# Editing a nanobody against an Arenibacter YdhG-like protein

The surface this nanobody covers is a stretch of β-strands bordered by loops and a little helix, where aromatic rings lie among acidic and basic side chains. It belongs to a YdhG-like domain-containing protein from Arenibacter. All structures and binding effects described here are computed, and none has been measured.

Target sequence: MELAGIQSGLQAILKAHVPPLRIRMHDASVMEFCGAKAALKGEGSAGGYYFASIVPKSKEVRLYFFPMDTHGQEFQRISASLRNCLKGKSCFRFKKWDAKLEKDIKAMVGKGVKLYQKANLI

Starting nanobody: EVQLVESGGGLVRAGGSLRLSCAASLRNLDDYYNSMGWFRQDPGKEREFVAAISLGGDSTSYPDSVKGRFTISKDNARNAVYLQMNNLKPEDTAVYYCAVAEQPRLTLRTVGYWGQGTQVTVSS

Predicted complex (target, then binder):
Amino acid sequence: MELAGIQSGLQAILKAHVPPLRIRMHDASVMEFCGAKAALKGEGSAGGYYFASIVPKSKEVRLYFFPMDTHGQEFQRISASLRNCLKGKSCFRFKKWDAKLEKDIKAMVGKGVKLYQKANLI
Amino acid sequence: EVQLVESGGGLVRAGGSLRLSCAASLRNLDDYYNSMGWFRQDPGKEREFVAAISLGGDSTSYPDSVKGRFTISKDNARNAVYLQMNNLKPEDTAVYYCAVAEQPRLTLRTVGYWGQGTQVTVSS
Repeated sequence: MELAGIQSGLQAILKAHVPPLRIRMHDASVMEFCGAKAALKGEGSAGGYYFASIVPKSKEVRLYFFPMDTHGQEFQRISASLRNCLKGKSCFRFKKWDAKLEKDIKAMVGKGVKLYQKANLI
Repeated sequence: EVQLVESGGGLVRAGGSLRLSCAASLRNLDDYYNSMGWFRQDPGKEREFVAAISLGGDSTSYPDSVKGRFTISKDNARNAVYLQMNNLKPEDTAVYYCAVAEQPRLTLRTVGYWGQGTQVTVSS
């Protein structure tokens, strides 16, 4: 799978959740997703609670998935193949893409959306 | 664990300039963290966002209160960021904190590590 295909796959997964997410920024270096509700005071510039970013790199595509940081206990049972992509608290790094990984990412992202809706963040 | 060391604070008259520096202890910082920047705080108040820069790119962000007067920059070789503060006002008086986040979006919620802070005092 070429890196452009990985990027497109991640974008499609996140876009399926617009709404309740919205795309806050999209250029060649990043696609960023946040919630539609107004940001809490001190959350930095412009609107919506941060959710995720898709960042293409020269040898990988990164998914920064903030629910993994804020609600990490809820993701202890993600698949080993998906967890092996995780570096740090919330950055998944993909060099390969297959149907199983795509399915696992879809499930993880969907869970993140539900958790943030339950917490009234998005 | 990342240690952040700020320098460059001090006393300056209104209209003057200061340049803050923040050096990070971690080698290859941009492998682990995507955003770095500055917050400031008056006693008894919440920390306020001042500036952010992407470590993996060149994207910057500022609130309206400092836009046009403050410029953030980075030096990847030194794992450092800088805040050039021009046309300083008494309202800019605060403790300035360096911050780093794993995520591209730098907010109070995403900050992973804070520096110890450096005092900036702007006299009229």

Residues are numbered sequentially along each chain, without an antibody numbering scheme. Each round edits the running best, initially the starting nanobody, and is compared with it.

## Round 1: E102I

What happens when the binder's Glu102, in CDR3, becomes isoleucine?

Result: The edit is predicted to be strongly deleterious. Glu102 lies against the target's Gly88 and Lys89, hydrogen-bonding to the backbone of Lys89 and Ser90 and to the Ser90 side chain. With isoleucine, the complex cannot be modelled reliably. A hydrocarbon side chain cannot accept those bonds, so the edit probably removes an anchor.

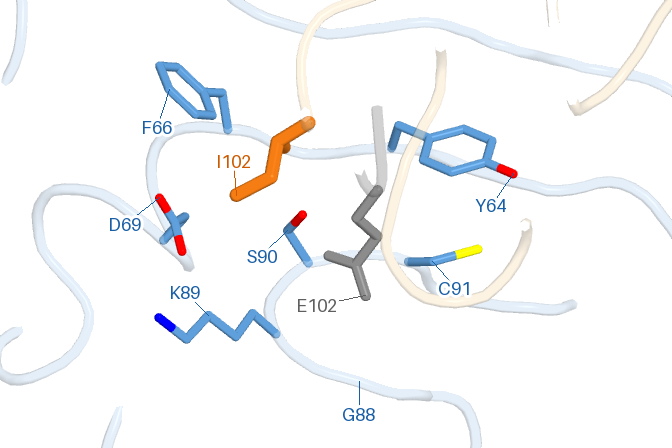
E102I near the target's Gly88, Lys89 and Ser90, with the old side chain gray, the new one orange and target residues blue. Only one of the repeated predictions is pictured each time, with dashes for its possible hydrogen bonds; the discussion ignores those that don't recur across predictions.

## Round 2: T107K

How does lysine fare in place of the binder's Thr107, in CDR3?

Result: The modelled interaction gets weaker. Threonine only grazes the target's Glu43, and lysine brushes Gly42 without forming a salt bridge. The nanobody shifts, gaining hydrogen bonds to the target's Lys57 and Ser29 but losing the bond from its Asp31 backbone to Arg93 and part of Glu102's hold. That rearrangement may explain the cost.

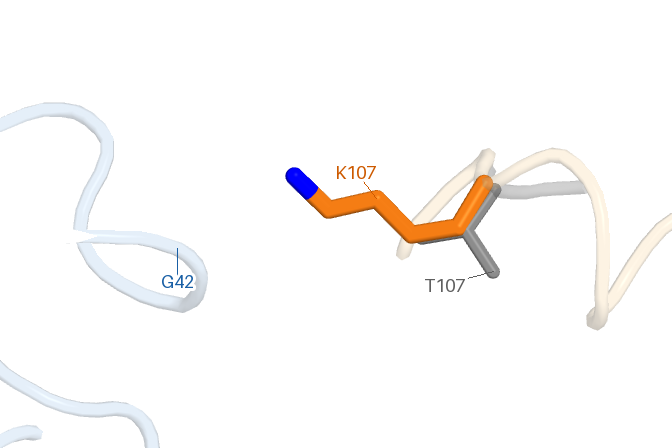
T107K beside the target's Gly42, with the old binder overlaid on the new pose.

## Round 3: D30S

Does swapping the binder's Asp30, in CDR1, for serine matter?

Result: The swap is predicted to be neutral. Both side chains sit at the fringe of the target's Arg62, so the aspartate has no salt bridge to lose. The starting design remains the running best.

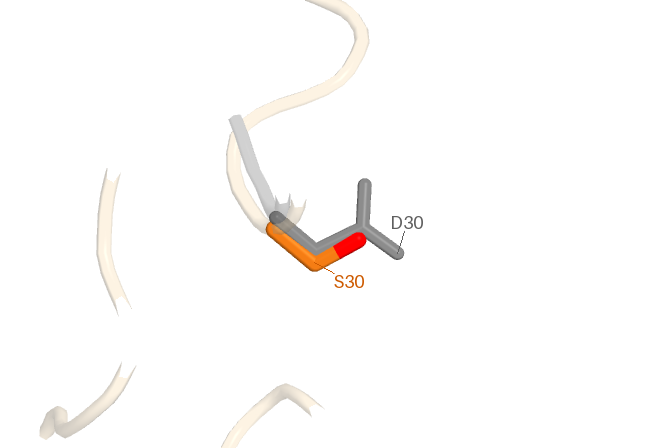
D30S, with no target residue near enough to be drawn.

## Round 4: Y32I/S59R

What follows when the binder takes isoleucine at 32 in CDR1 and arginine at 59 in CDR2?

Result: The modelled interaction gets stronger, and this design becomes the running best. Ile32 rests against the target's Lys87, which tyrosine hardly reached. Where Ser59 only skimmed the target's Met25, Arg59 lies along it, forms a salt bridge with Asp27 and hydrogen-bonds to Ser29. The binder's Asp31 also gains a salt bridge with Arg93. Arginine's long stem and charged tip suit this mixed patch, but neither edit is tested alone, so the credit cannot be divided.

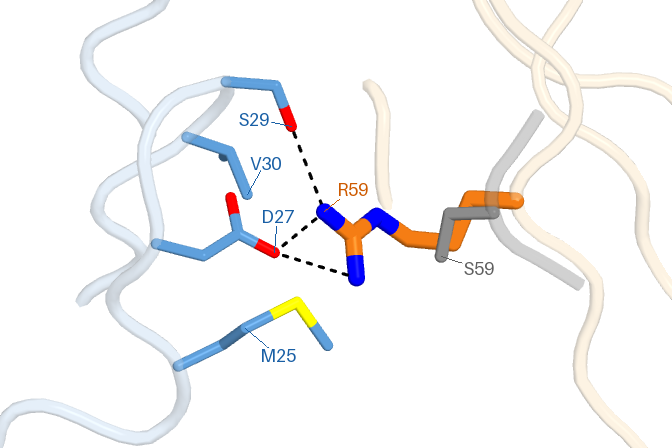
S59R among the target's Met25, Asp27, Ser29 and Val30.

## Round 5: T110Y

What does tyrosine do in place of the binder's Thr110, in CDR3?

Result: Predicted binding weakens. Threonine nestles against the target's Tyr50 and Phe66. Tyrosine keeps Phe66 and hydrogen-bonds to Asp69, but leaves Tyr50, and the pose moves. Bonds form to the target's Lys57 and Tyr64, while the binder's Asp31 loses Arg93 and its Asn34 no longer packs against Tyr64. The ring seems too large for the original arrangement.

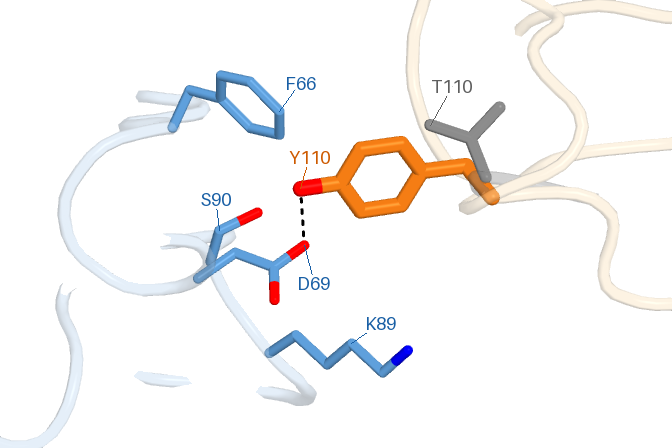
T110Y near the target's Phe66 and Asp69, with the old binder overlaid on the new pose.

## Round 6: G56Q

What is the effect of glutamine at the binder's Gly56, in CDR2?

Result: This edit is predicted to be deleterious. Glycine makes only glancing contact with the target's Lys57, and glutamine does little more with Lys57 and Arg62. The contacts offer no clear cause, though the added bulk gains no firm partner.

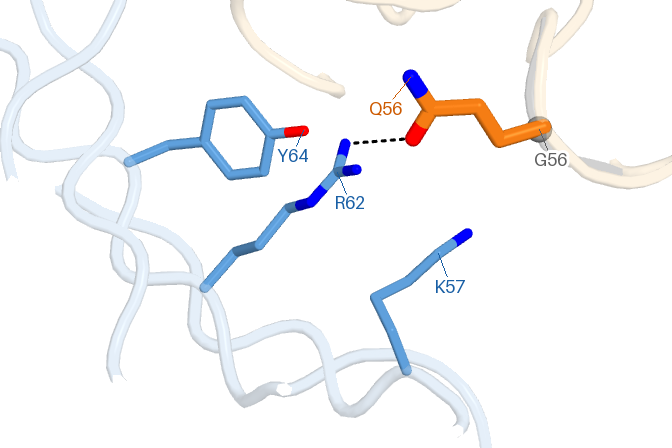
G56Q near the target's Lys57, Arg62 and Tyr64.

## Round 7: D31Y/P104D

How does the binder respond to tyrosine at 31 in CDR1 together with aspartate at 104 in CDR3?

Result: The modelled interaction gets much weaker, and no trustworthy pose emerges. Asp31 holds the target's Arg93 through a salt bridge and a backbone hydrogen bond, while Pro104 sits against Ser53 and Tyr64. Tyrosine removes the complementary charge, and aspartate replaces a rigid, nonpolar ring with a charged group. Either edit, or both, could be responsible.

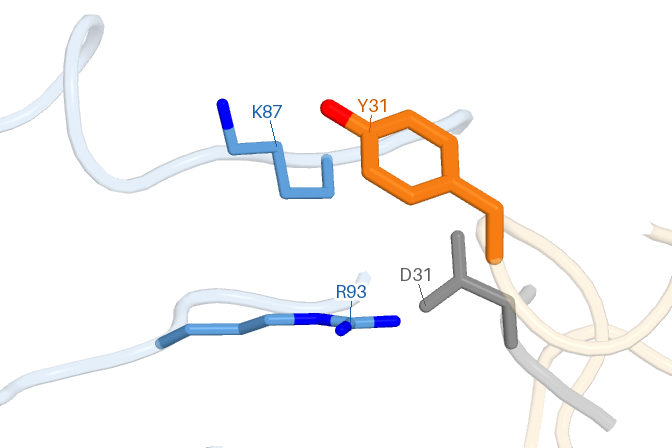
D31Y beside the target's Lys87 and Arg93.

## Round 8: T107H

What happens with histidine at the binder's position 107?

Result: The predicted effect is deleterious. In the running best, Thr107 packs against the target's Glu43. Histidine does too, but the binder's Arg109 loses its contact with Phe66. Taken with round 2, this suggests that larger side chains here disturb contacts elsewhere.

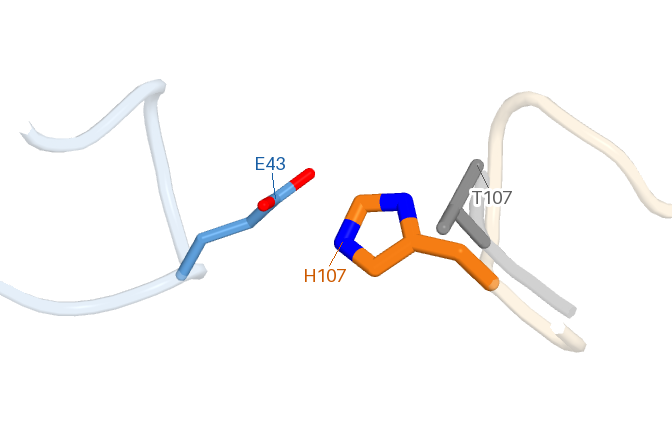
T107H beside the target's Glu43.

## Round 9: I32L

Does it matter whether the binder's position 32 holds isoleucine or leucine?

Result: The modelled interaction is essentially unchanged. Both isomers lean on the target's Lys87, apparently supplying similar nonpolar surface despite their different branching. The running best keeps isoleucine.

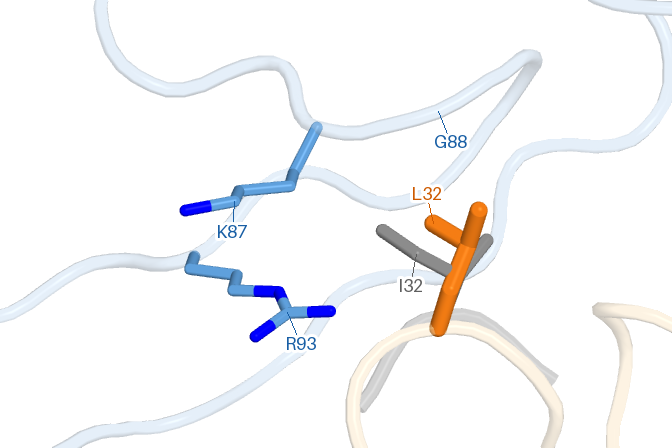
I32L near the target's Lys87, Gly88 and Arg93.

## Round 10: R105Q/T107H

What comes of pairing glutamine at the binder's CDR3 position 105 with histidine at 107?

Result: Together they weaken the modelled interaction. Arg105 packs against the target's Arg24, Glu32 and Tyr50, forming a salt bridge with Glu32 despite the nearby positive charge of Arg24. Glutamine keeps Arg24 and Tyr50 but loses Glu32, while His107 now hydrogen-bonds to Glu43. Since T107H is unfavorable alone, the decline cannot be pinned on the lost salt bridge.

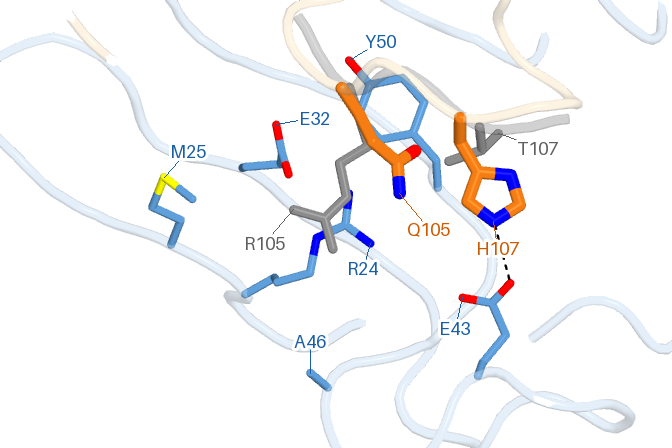
R105Q/T107H near the target's Arg24, Glu32, Glu43 and Tyr50.

## Round 11: G56D

How does aspartate fare at the binder's Gly56?

Result: The edit is predicted to be beneficial and joins the running best. Aspartate turns a marginal contact with the target's Lys57 into a salt bridge. Neutral glutamine had the opposite outcome, so the gain probably comes from a negative charge at a suitable reach, rather than from simply filling space.

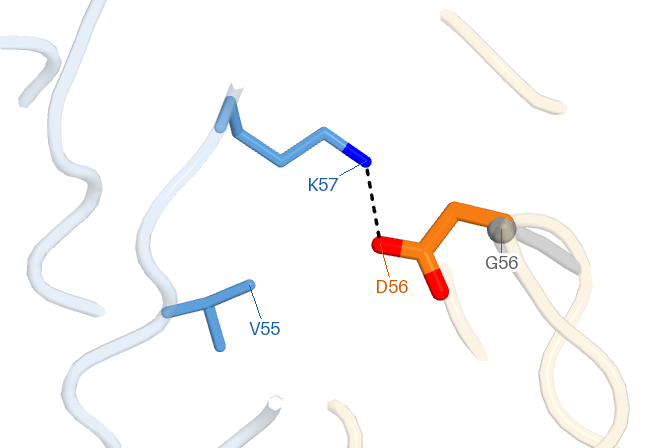
G56D beside the target's Val55 and Lys57.

## Round 12: R109L

What happens when the binder's Arg109, in CDR3, becomes leucine?

Result: The modelled interaction loses strength. In the current model, arginine packs against the target's Tyr49, and leucine touches both Tyr49 and Glu43, so these contacts do not explain the loss. Arg109 does form a salt bridge with Glu43 in the starting model, hinting that positive charge is useful here.

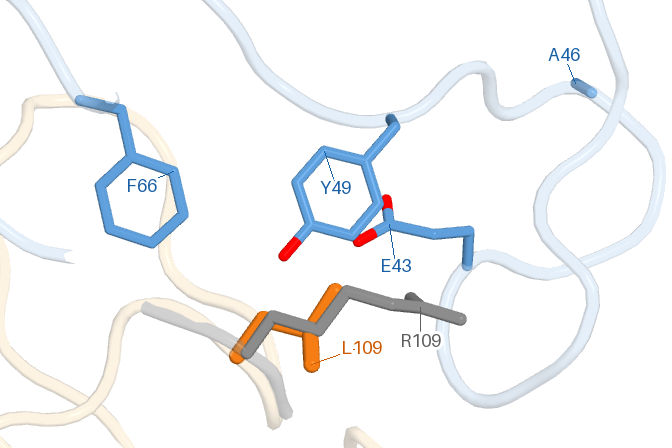
R109L among the target's Glu43, Ala46, Tyr49 and Phe66.

## Round 13: R105Y/R109G

What if the binder's Arg105 becomes tyrosine and its Arg109 becomes glycine?

Result: The pair is predicted to be deleterious. Tyr105 still meets the target's Arg24 and Tyr50 but gives up the salt bridge with Glu32. Gly109 hydrogen-bonds to Glu43 through its backbone, but the contact with Tyr49 disappears. Removing positive charges near target glutamates may be costly, although the separate effects are unknown.

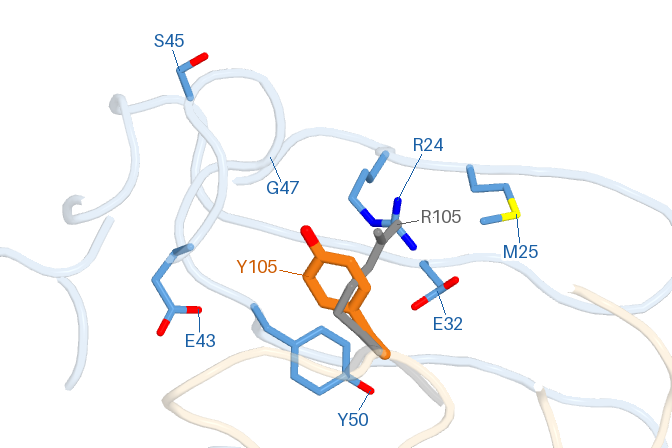
R105Y near the target's Arg24, Glu32 and Tyr50.

## Round 14: G112D

What does aspartate do in place of the binder's Gly112, in CDR3?

Result: The modelled interaction strengthens, giving a new running best. Glycine has no consistent contact with the target, whereas aspartate forms a salt bridge with Lys89, and the binder's Gln103 gains a hydrogen bond to Tyr50. These gains appear to outweigh any repulsion from the target's nearby Asp69.

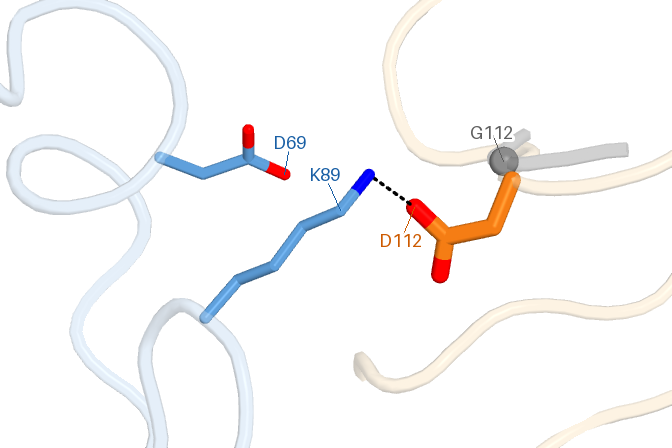
G112D near the target's Asp69 and Lys89.

## Round 15: R105L/D112S

How does the binder fare with leucine at 105 and serine at 112?

Result: Predicted binding gets weaker. Leucine preserves the packing against the target's Arg24, Glu32 and Tyr50, but cannot form the salt bridge. Serine loses Lys89, and the bond from the binder's Gln103 to Tyr50 goes too. Both edits relieve a like-charge approach, which apparently does not repay the lost attractions. Neither is isolated here.

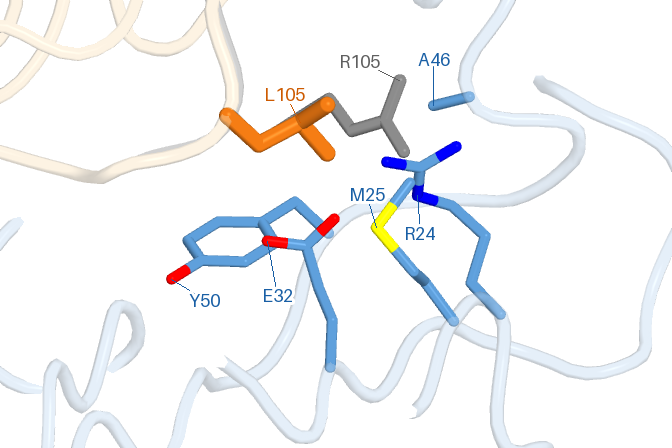
R105L near the target's Arg24, Glu32 and Tyr50.

## The overall best design

The best design comes from round 14 and carries Y32I/G56D/S59R/G112D. Its interface is modelled with confidence, and its predicted binding is much stronger than that of the starting nanobody.

Final sequence: EVQLVESGGGLVRAGGSLRLSCAASLRNLDDIYNSMGWFRQDPGKEREFVAAISLDGDRTSYPDSVKGRFTISKDNARNAVYLQMNNLKPEDTAVYYCAVAEQPRLTLRTVDYWGQGTQVTVSS

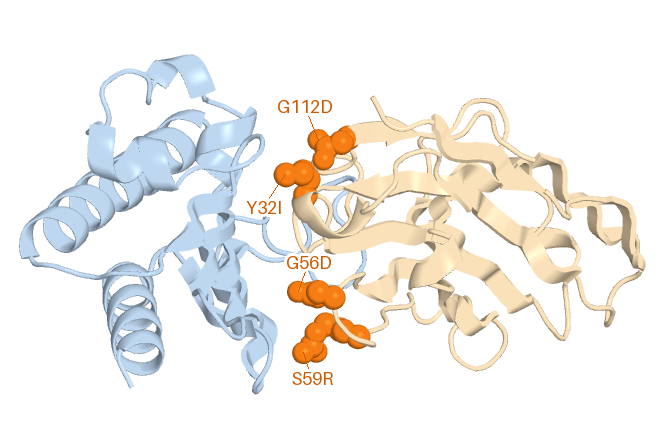
The final complex, with the target pale blue, the binder pale orange and side chains that differ from the start shown as orange spheres.

## What this target wants from a binder

The predictions favor a CDR3 that combines hydrogen bonding with compact packing. The binder's Glu102 holds the target loop from Gly88 to Ser90, and Gln103 bonds to Tyr50 and Ser90. The binder's Pro104 and Asn34 meet the target's Tyr64, while Thr110 fits against Tyr50 and Phe66.

Around this core, they favor charges matched to particular partners. Binder aspartates at 31, 56 and 112 pair with the target's Arg93, Lys57 and Lys89, respectively. Binder arginines at 59, 105 and 109 pair with Asp27, Glu32 and Glu43 in the final model. The evidence is clearest at 56 and 112, where single edits improve predicted binding, while 31, 59 and 105 change only alongside other edits. Position 32 accepts isoleucine or leucine, and position 30 accepts aspartate or serine.

The predictions disfavor isoleucine at 102, glutamine at 56, leucine at 109, bulkier replacements for the threonines at 107 and 110, and the pairing of tyrosine at 31 with aspartate at 104. They favor keeping a salt bridge even with a like charge nearby, and adding contacts that leave the existing pose intact.